User: The target is a bacterial RNA-binding protein with this sequence: MYTLEYMTNKRKGERVDILLKKLQIVKSREKAKHACENGRVFVNDTRVKASRIVNSGDTIRLTLNQKDVLYEIIDIPELKNIKKSDVMKYYKIVGENE
The starting nanobody, numbered sequentially along its chain, is: QVKLEESGGGSVQAGGSLRLSCAASGHTGSFDVAGWFRQVPGKEREGVARILRKFGYPWYADSVRDRFTISQDNAKNTVYLQMNSLKLEDTAIYYCTLAPAPDEDDPSTYGVWGQGTQVTVSS

Here is the predicted structure of the unmutated complex.
């Protein structure tokens, strides 16, 4: 049961598995997909599949064995490859727990 | 079995403030999200604010952003909604809820709801 309204304005976005890899949050797309399959990836507080489209302003929670991290997505990169020094233009960490 | 009890509602003049409380009894560890919804009779229930309990990360509806603040005291199993600069359109029954994170392919995940507390804003 969802009590929240659907967003009717689809924004240009990116699949969560690709985005996690592009932003170097995970080492590979396969690792991102595996995290989704194991229920470790949440977008806007909802557990999602690897194909979930993420837009600017969304949050991603990623639960790895050692900690949970909450990311706020600032912008969606258009480039396939992002310099390591530029990844922080696209997200910020808004929470961490062990 | 978790139960929620809201308090803090009442009547207030426009521009005034109220603080709602939602005390949970029972084991709440399976619930990722606490939130407040409101309903005006004859209209659909709408989300007002929610907090991701593990992080204390809030979300607010646009209509209440910058006026309402959600917070929590996990030691007391209590969630709060501070409502400032109240407007006539904030008049509603306010419900608190605790819920697990839903699965996008199976939204049937149930939360627990309070019975509601009336907030009435007058001019």

Advisor: All structures and binding effects here are computed rather than measured, so they may be mistaken.

User: What does E104D do in the binder's CDR3?

Advisor: Predicted affinity holds about level. The binder's Glu104 forms a salt bridge with target Arg52, lies against Val48 and hydrogen bonds to the backbones of Arg47 and Lys49. The shorter Asp loses only the bond to Lys49, while binder Asp103 settles against target Arg47. Either acid seems to serve, and the starting design remains the parent.

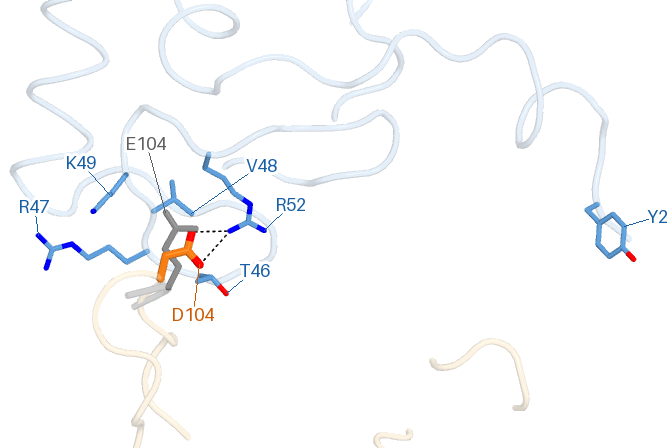
E104D is shown near target Arg47, Val48, Lys49 and Arg52, with the old side chain gray, the new one orange and the target blue. In every panel, a dashed line is a polar contact in that particular model; some don't hold up in repeat predictions, and the text doesn't count them.

User: And F55R, in CDR2?

Advisor: This candidate is far inferior by the score. The binder's Phe55 rests on target Arg61, Asp68, Leu70, Gly95 and Glu96. With Arg, no reliable binding arrangement emerges. Despite the nearby acids, the site probably favors a nonpolar surface over a flexible, charged side chain.

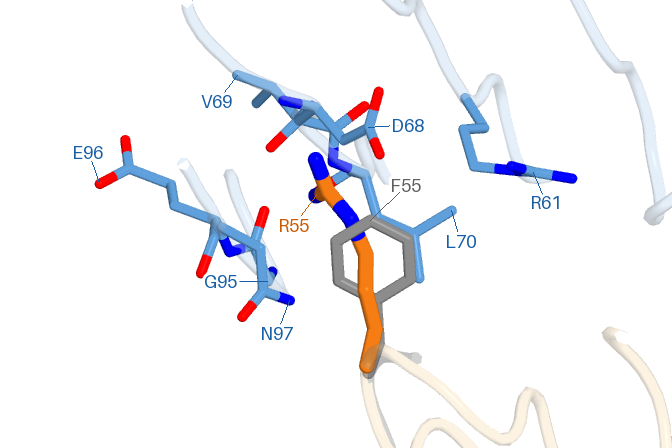
F55R is overlaid on the parent's pose near target Arg61, Asp68 and Leu70.

User: How about F55G together with D103N?

Advisor: Predicted affinity falls sharply. Gly removes the binder's ring at 55, and Asn removes the charge that pairs binder Asp103 with target Arg47. The complex cannot be modelled with confidence, and either loss could be responsible.

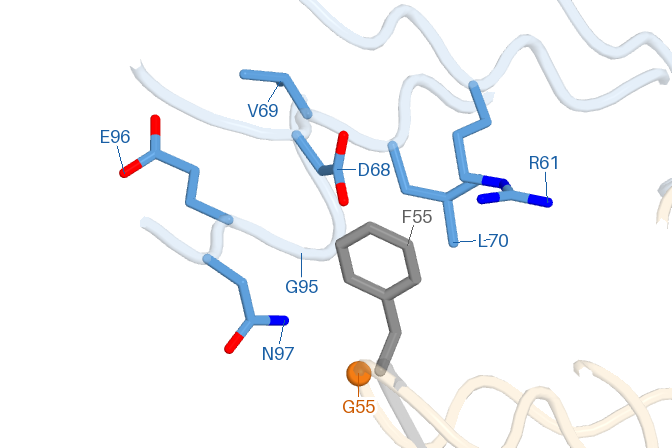
F55G is overlaid on the parent's pose beside target Asp68, Leu70 and Gly95.

User: What happens with D32Y and D105Q?

Advisor: The pair is much inferior by the score. In the parent, Asp32 of CDR1 makes a salt bridge with target Arg61, and Asp105 of CDR3 makes one with target Lys49. Neither replacement is charged, and the binder's placement becomes uncertain. Lost charge pairing is a plausible cause, as is the bulk of Tyr, but the changes cannot be separated.

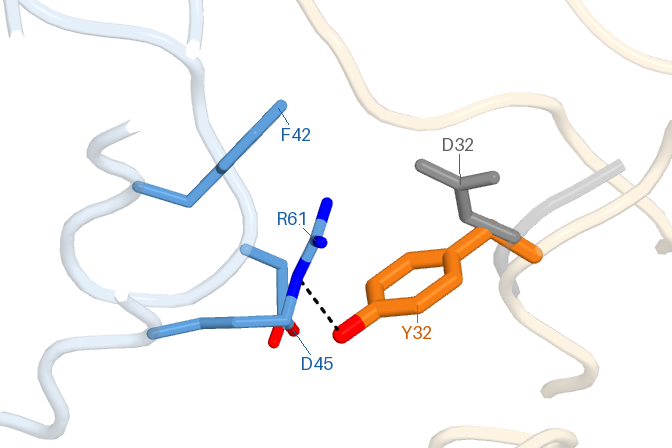
D32Y appears with target Phe42, Asp45 and Arg61.

User: What about Y57N in CDR2?

Advisor: Predicted affinity falls. The binder's Tyr57 lies across Thr59, Leu70 and Val94 on the target's strands and hydrogen bonds to Glu72. The Asn candidate has no dependable pose. Asn can hydrogen bond, but is probably too short and polar to cover that patch.

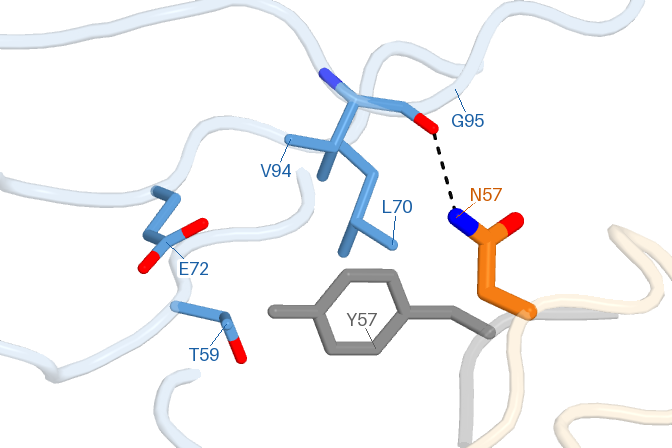
Y57N is drawn with target Thr59, Leu70, Glu72 and Val94.

User: How does L52Y fare?

Advisor: It brings a large fall in predicted affinity. The binder's Leu52 in CDR2 makes a nonpolar contact with target Leu70. With Tyr there is no trustworthy pose to inspect, though the larger, rigid ring may crowd a space that suits Leu.

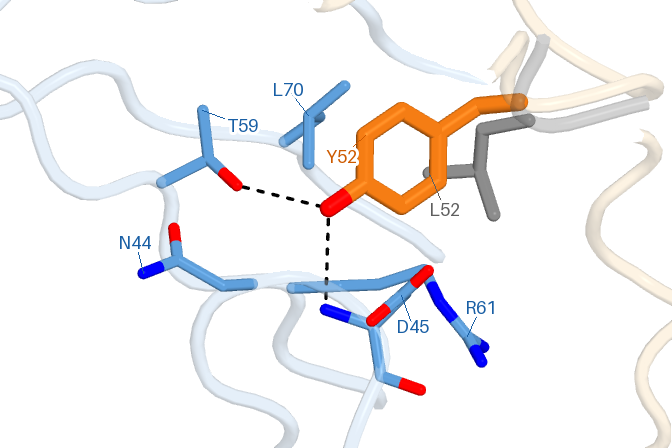
L52Y is shown among target Asp45, Thr59, Arg61 and Leu70.

User: And Y57H?

Advisor: By the score it is inferior to the parent, and the binding geometry is unresolved. His keeps a ring at this binder position, but a smaller, more polar one. It presumably cannot both cover target Leu70 and Val94 and reach Glu72 as Tyr does.

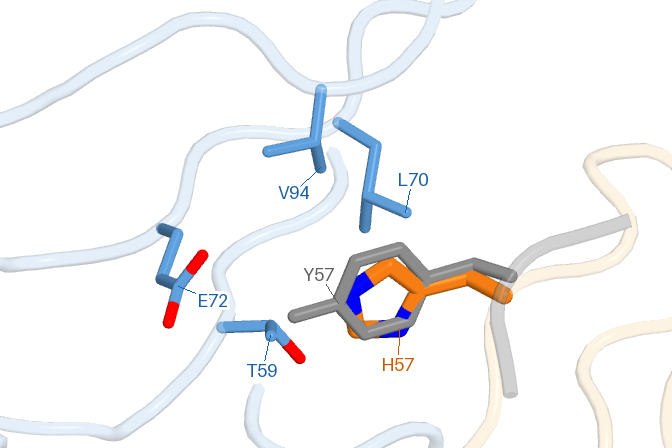
Y57H appears beside target Thr59, Leu70, Glu72 and Val94.

User: What does P102E do in CDR3?

Advisor: Predicted affinity is essentially unchanged. The binder's Pro102 touches target Thr46 and forms a backbone-to-backbone hydrogen bond with Arg47. Glu keeps both and adds a backbone bond to target Asp45, using an NH that Pro lacks. Binder Asp103 also leans on target Arg47. Position 102 seems to work mainly through its backbone, and the parent stays as it is.

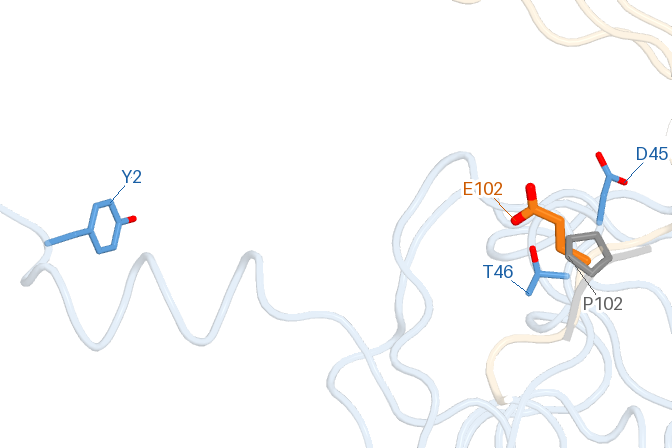
P102E is drawn near target Tyr2, Asp45 and Thr46.

User: What about F55I with P107D?

Advisor: The candidate is roughly level by the score, so neither change is kept. Binder Ile55 holds Phe's contacts with target Arg61, Asp68, Gly95 and Glu96, but misses Leu70. Nearby, binder Leu52 also leaves target Leu70, binder Tyr57 leaves target Thr59, and binder Lys54 loses its backbone hydrogen bond with target Asn97. Position 107 in CDR3 has no lasting target contact either way. Another nonpolar residue seems tolerable at 55, although Asp107 could be offsetting a cost.

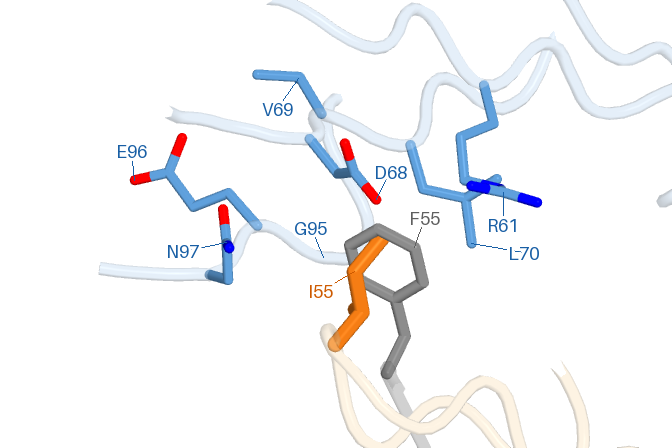
F55I is shown with target Arg61, Asp68, Leu70, Gly95 and Glu96.

User: How does Y110D in CDR3 turn out?

Advisor: Predicted affinity rises, and this candidate becomes the parent. Neither Tyr nor Asp at binder position 110 touches the target consistently. Elsewhere, binder Asp103 comes to rest on target Arg47, while binder Asp32 loses its salt bridge with target Arg61. These contacts do not explain the gain. Extra negative charge may suit the basic target loop that CDR3 faces, or CDR3's shape may shift.

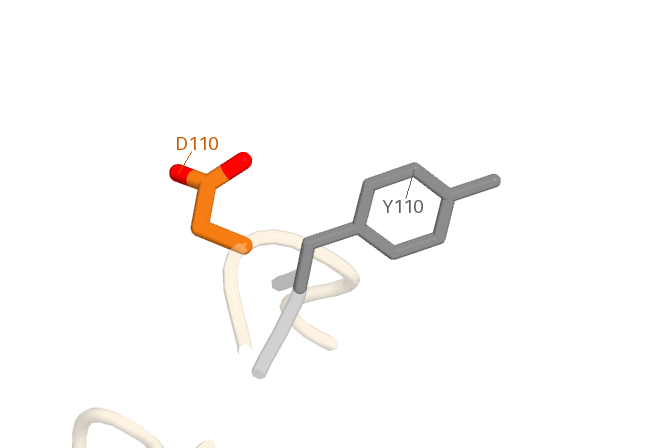
Y110D is shown with no target residue close enough to draw.

User: And R50G with P102M?

Advisor: Together they are far inferior by the score, with no convincing pose. Gly removes the salt bridge from Arg50 in the binder's CDR2 to target Asp45, and Met replaces the Pro lying against target Thr46. Since position 102 accepts Glu, losing Arg50 is the likelier cause, though this pair cannot establish that.

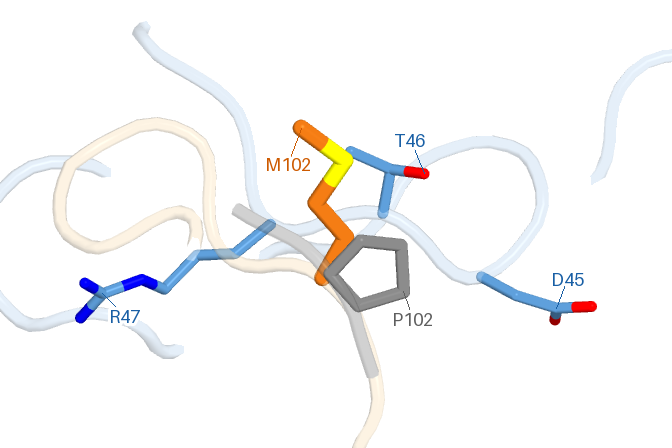
P102M is overlaid on the parent's pose near target Asp45, Thr46 and Arg47.

User: What does R50N do alone?

Advisor: Predicted affinity falls steeply, and again the binder has no well-defined placement. Asn is neutral and much shorter than Arg, so it cannot reproduce the salt bridge to target Asp45. This single change suggests that the long, positive side chain at binder position 50 is an anchor.

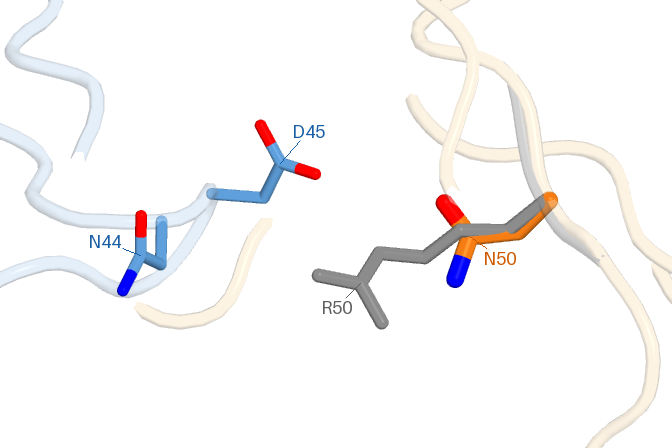
R50N is overlaid on the parent's pose beside target Asn44 and Asp45.

User: What comes of V33I and G56S?

Advisor: The candidate is superior by the score, and both changes pass into the parent. Val33 in the binder's CDR1 has no stable target contact, whereas the larger Ile just grazes target Asp45. Position 56 in CDR2 makes none as Gly or Ser. Ile may fill a little space and Ser may restrain its loop, but the contacts reveal little and neither change can be credited alone.

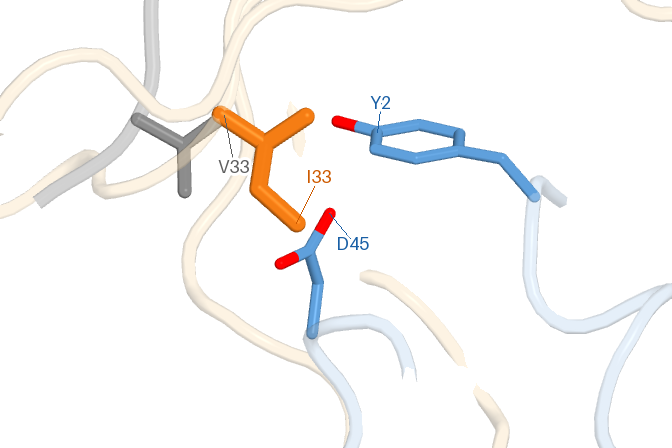
V33I appears near target Tyr2 and Asp45.

User: How about I33R with A99R?

Advisor: Predicted affinity falls. Binder Arg33 only brushes target Asp45, as Ile does, and forms no salt bridge. Position 99 in CDR3 stays without a regular target contact. Binder Asp32 regains its bridge to target Arg61, but binder Tyr57 loses its hydrogen bond to target Glu72, and binder Asp105 no longer lies against target Lys49. The added bulk or positive charge may disturb the fit.

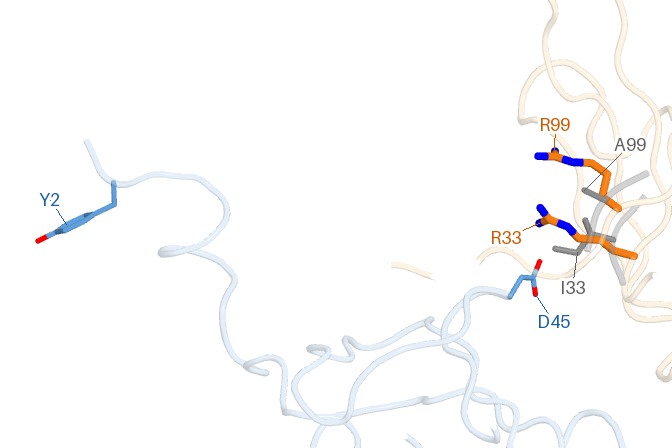
I33R and A99R are drawn with target Tyr2 and Asp45.

User: What does A101P do in CDR3?

Advisor: Predicted affinity rises, making this the new parent. Binder Pro101 sits against target Phe42, as Ala does. Binder Asp32 recovers its salt bridge with target Arg61, and binder Arg50 fits closely against target Asp45, although binder Lys54 now approaches the like-charged Arg61. Pro offers more nonpolar surface to the aromatic ring and may stiffen CDR3 in a useful shape.

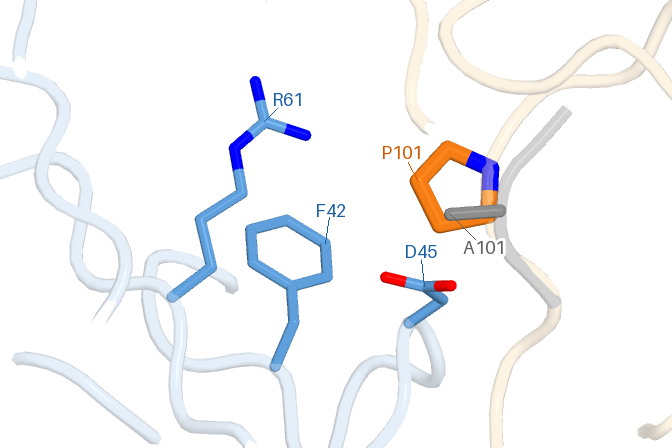
A101P is shown beside target Phe42, Asp45 and Arg61.

User: And L52R with P102D?

Advisor: This candidate is inferior by the score, and by a wide margin. Binder Arg52 trades Leu's contact with target Leu70 for a salt bridge to Asp45 and a hydrogen bond to Thr59. Meanwhile, binder Arg50 loses its close fit against target Asp45 and its hydrogen bond to the Asn44 backbone, and binder Tyr57 leaves target Thr59. New contacts from binder Ile33, Lys54 and Phe55 do not compensate. Binder Asp102 keeps Pro's contacts with target Thr46 and Arg47, so the new Arg competing with Arg50 is a plausible explanation. Asp102 could also contribute, being near the like-charged Asp45.

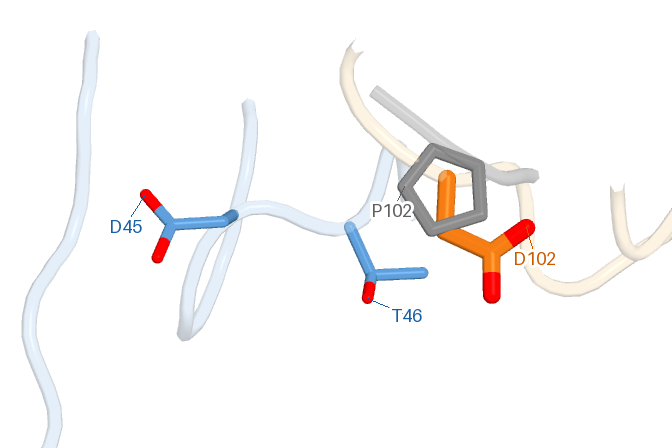
P102D appears with target Asp45 and Thr46.

User: What happens with F55H?

Advisor: Predicted affinity falls. In this parent, Phe55 contacts target Asp68, Leu70, Gly95, Glu96 and Asn97. His keeps them all and adds hydrogen bonds to Asp68 and Asn97. Those bonds may not repay the cost of taking a polar ring out of water, which fits a preference for nonpolar residues here.

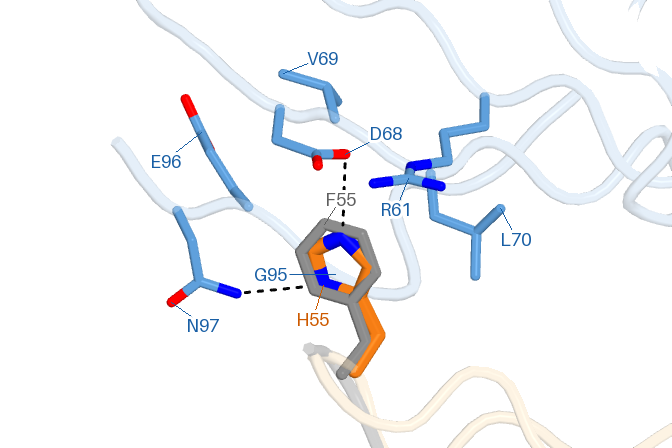
F55H is drawn among target Asp68, Leu70, Gly95, Glu96 and Asn97.

User: And Y57I?

Advisor: There is a large fall in predicted affinity. Binder Ile57 touches only target Leu70, giving up Thr59, Val94 and the hydrogen bond to Glu72. Other contacts shift both ways: binder Phe55 gains target Arg61, for example, while binder Asp103 no longer rests on target Arg47. Taken with Asn and His, this suggests the site needs Tyr's combination of a broad ring and a far-reaching hydroxyl.

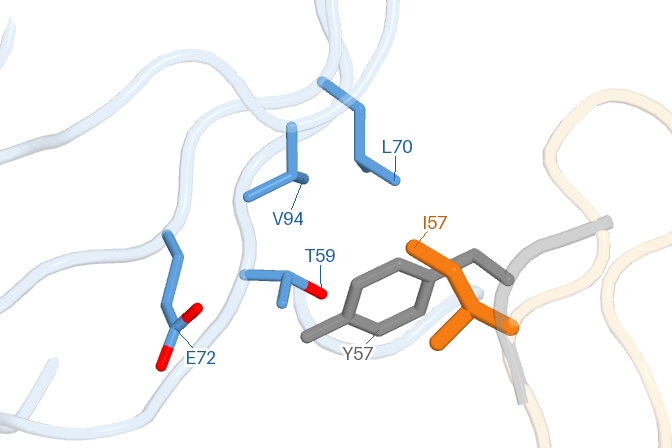
Y57I is shown with target Thr59, Leu70, Glu72 and Val94.

User: Which design is best overall?

Advisor: The one carrying V33I, G56S, A101P and Y110D. It is far superior to the start by the score, and its interface is predicted with moderate confidence. Its sequence is: QVKLEESGGGSVQAGGSLRLSCAASGHTGSFDIAGWFRQVPGKEREGVARILRKFSYPWYADSVRDRFTISQDNAKNTVYLQMNSLKLEDTAIYYCTLAPPPDEDDPSTDGVWGQGTQVTVSS

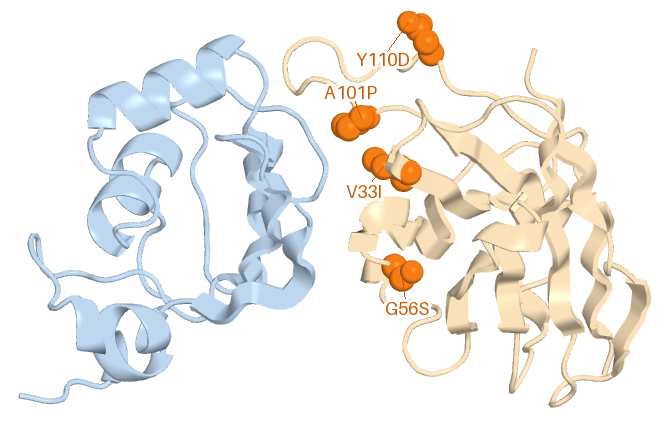
The whole final complex has the target pale blue, the binder pale orange and the side chains that differ from the start as orange spheres.

User: What does this target want from a binder?

Advisor: On the target's strands, the predictions favor nonpolar cover around Leu70 from the binder's CDR2: Leu at 52, Phe or possibly Ile at 55, and Tyr at 57, which also reaches target Glu72. Binder Arg50 appears central, pairing with target Asp45. Binder Lys54 pairs with target Asp68 and binder Asp32 with target Arg61, though that last bridge comes and goes without tracking the outcome.

Along the target's basic loop, they favor a CDR3 with Pro101 against target Phe42, backbone bonds from 102 and 104 to target Arg47, and acids at 103, 104 and 105 facing target Arg47, Arg52 and Lys49. Position 102 accepts Glu and 104 accepts Asp. Asp110 and the Ile33 and Ser56 pair are also favored, despite little direct contact.

The predictions argue against removing Arg50, putting Tyr at 52, placing polar or charged residues at 55, or shortening Tyr57. Combinations that strip the binder's contacting acids or add Arg near target Asp45 also fare poorly, even when new salt bridges appear.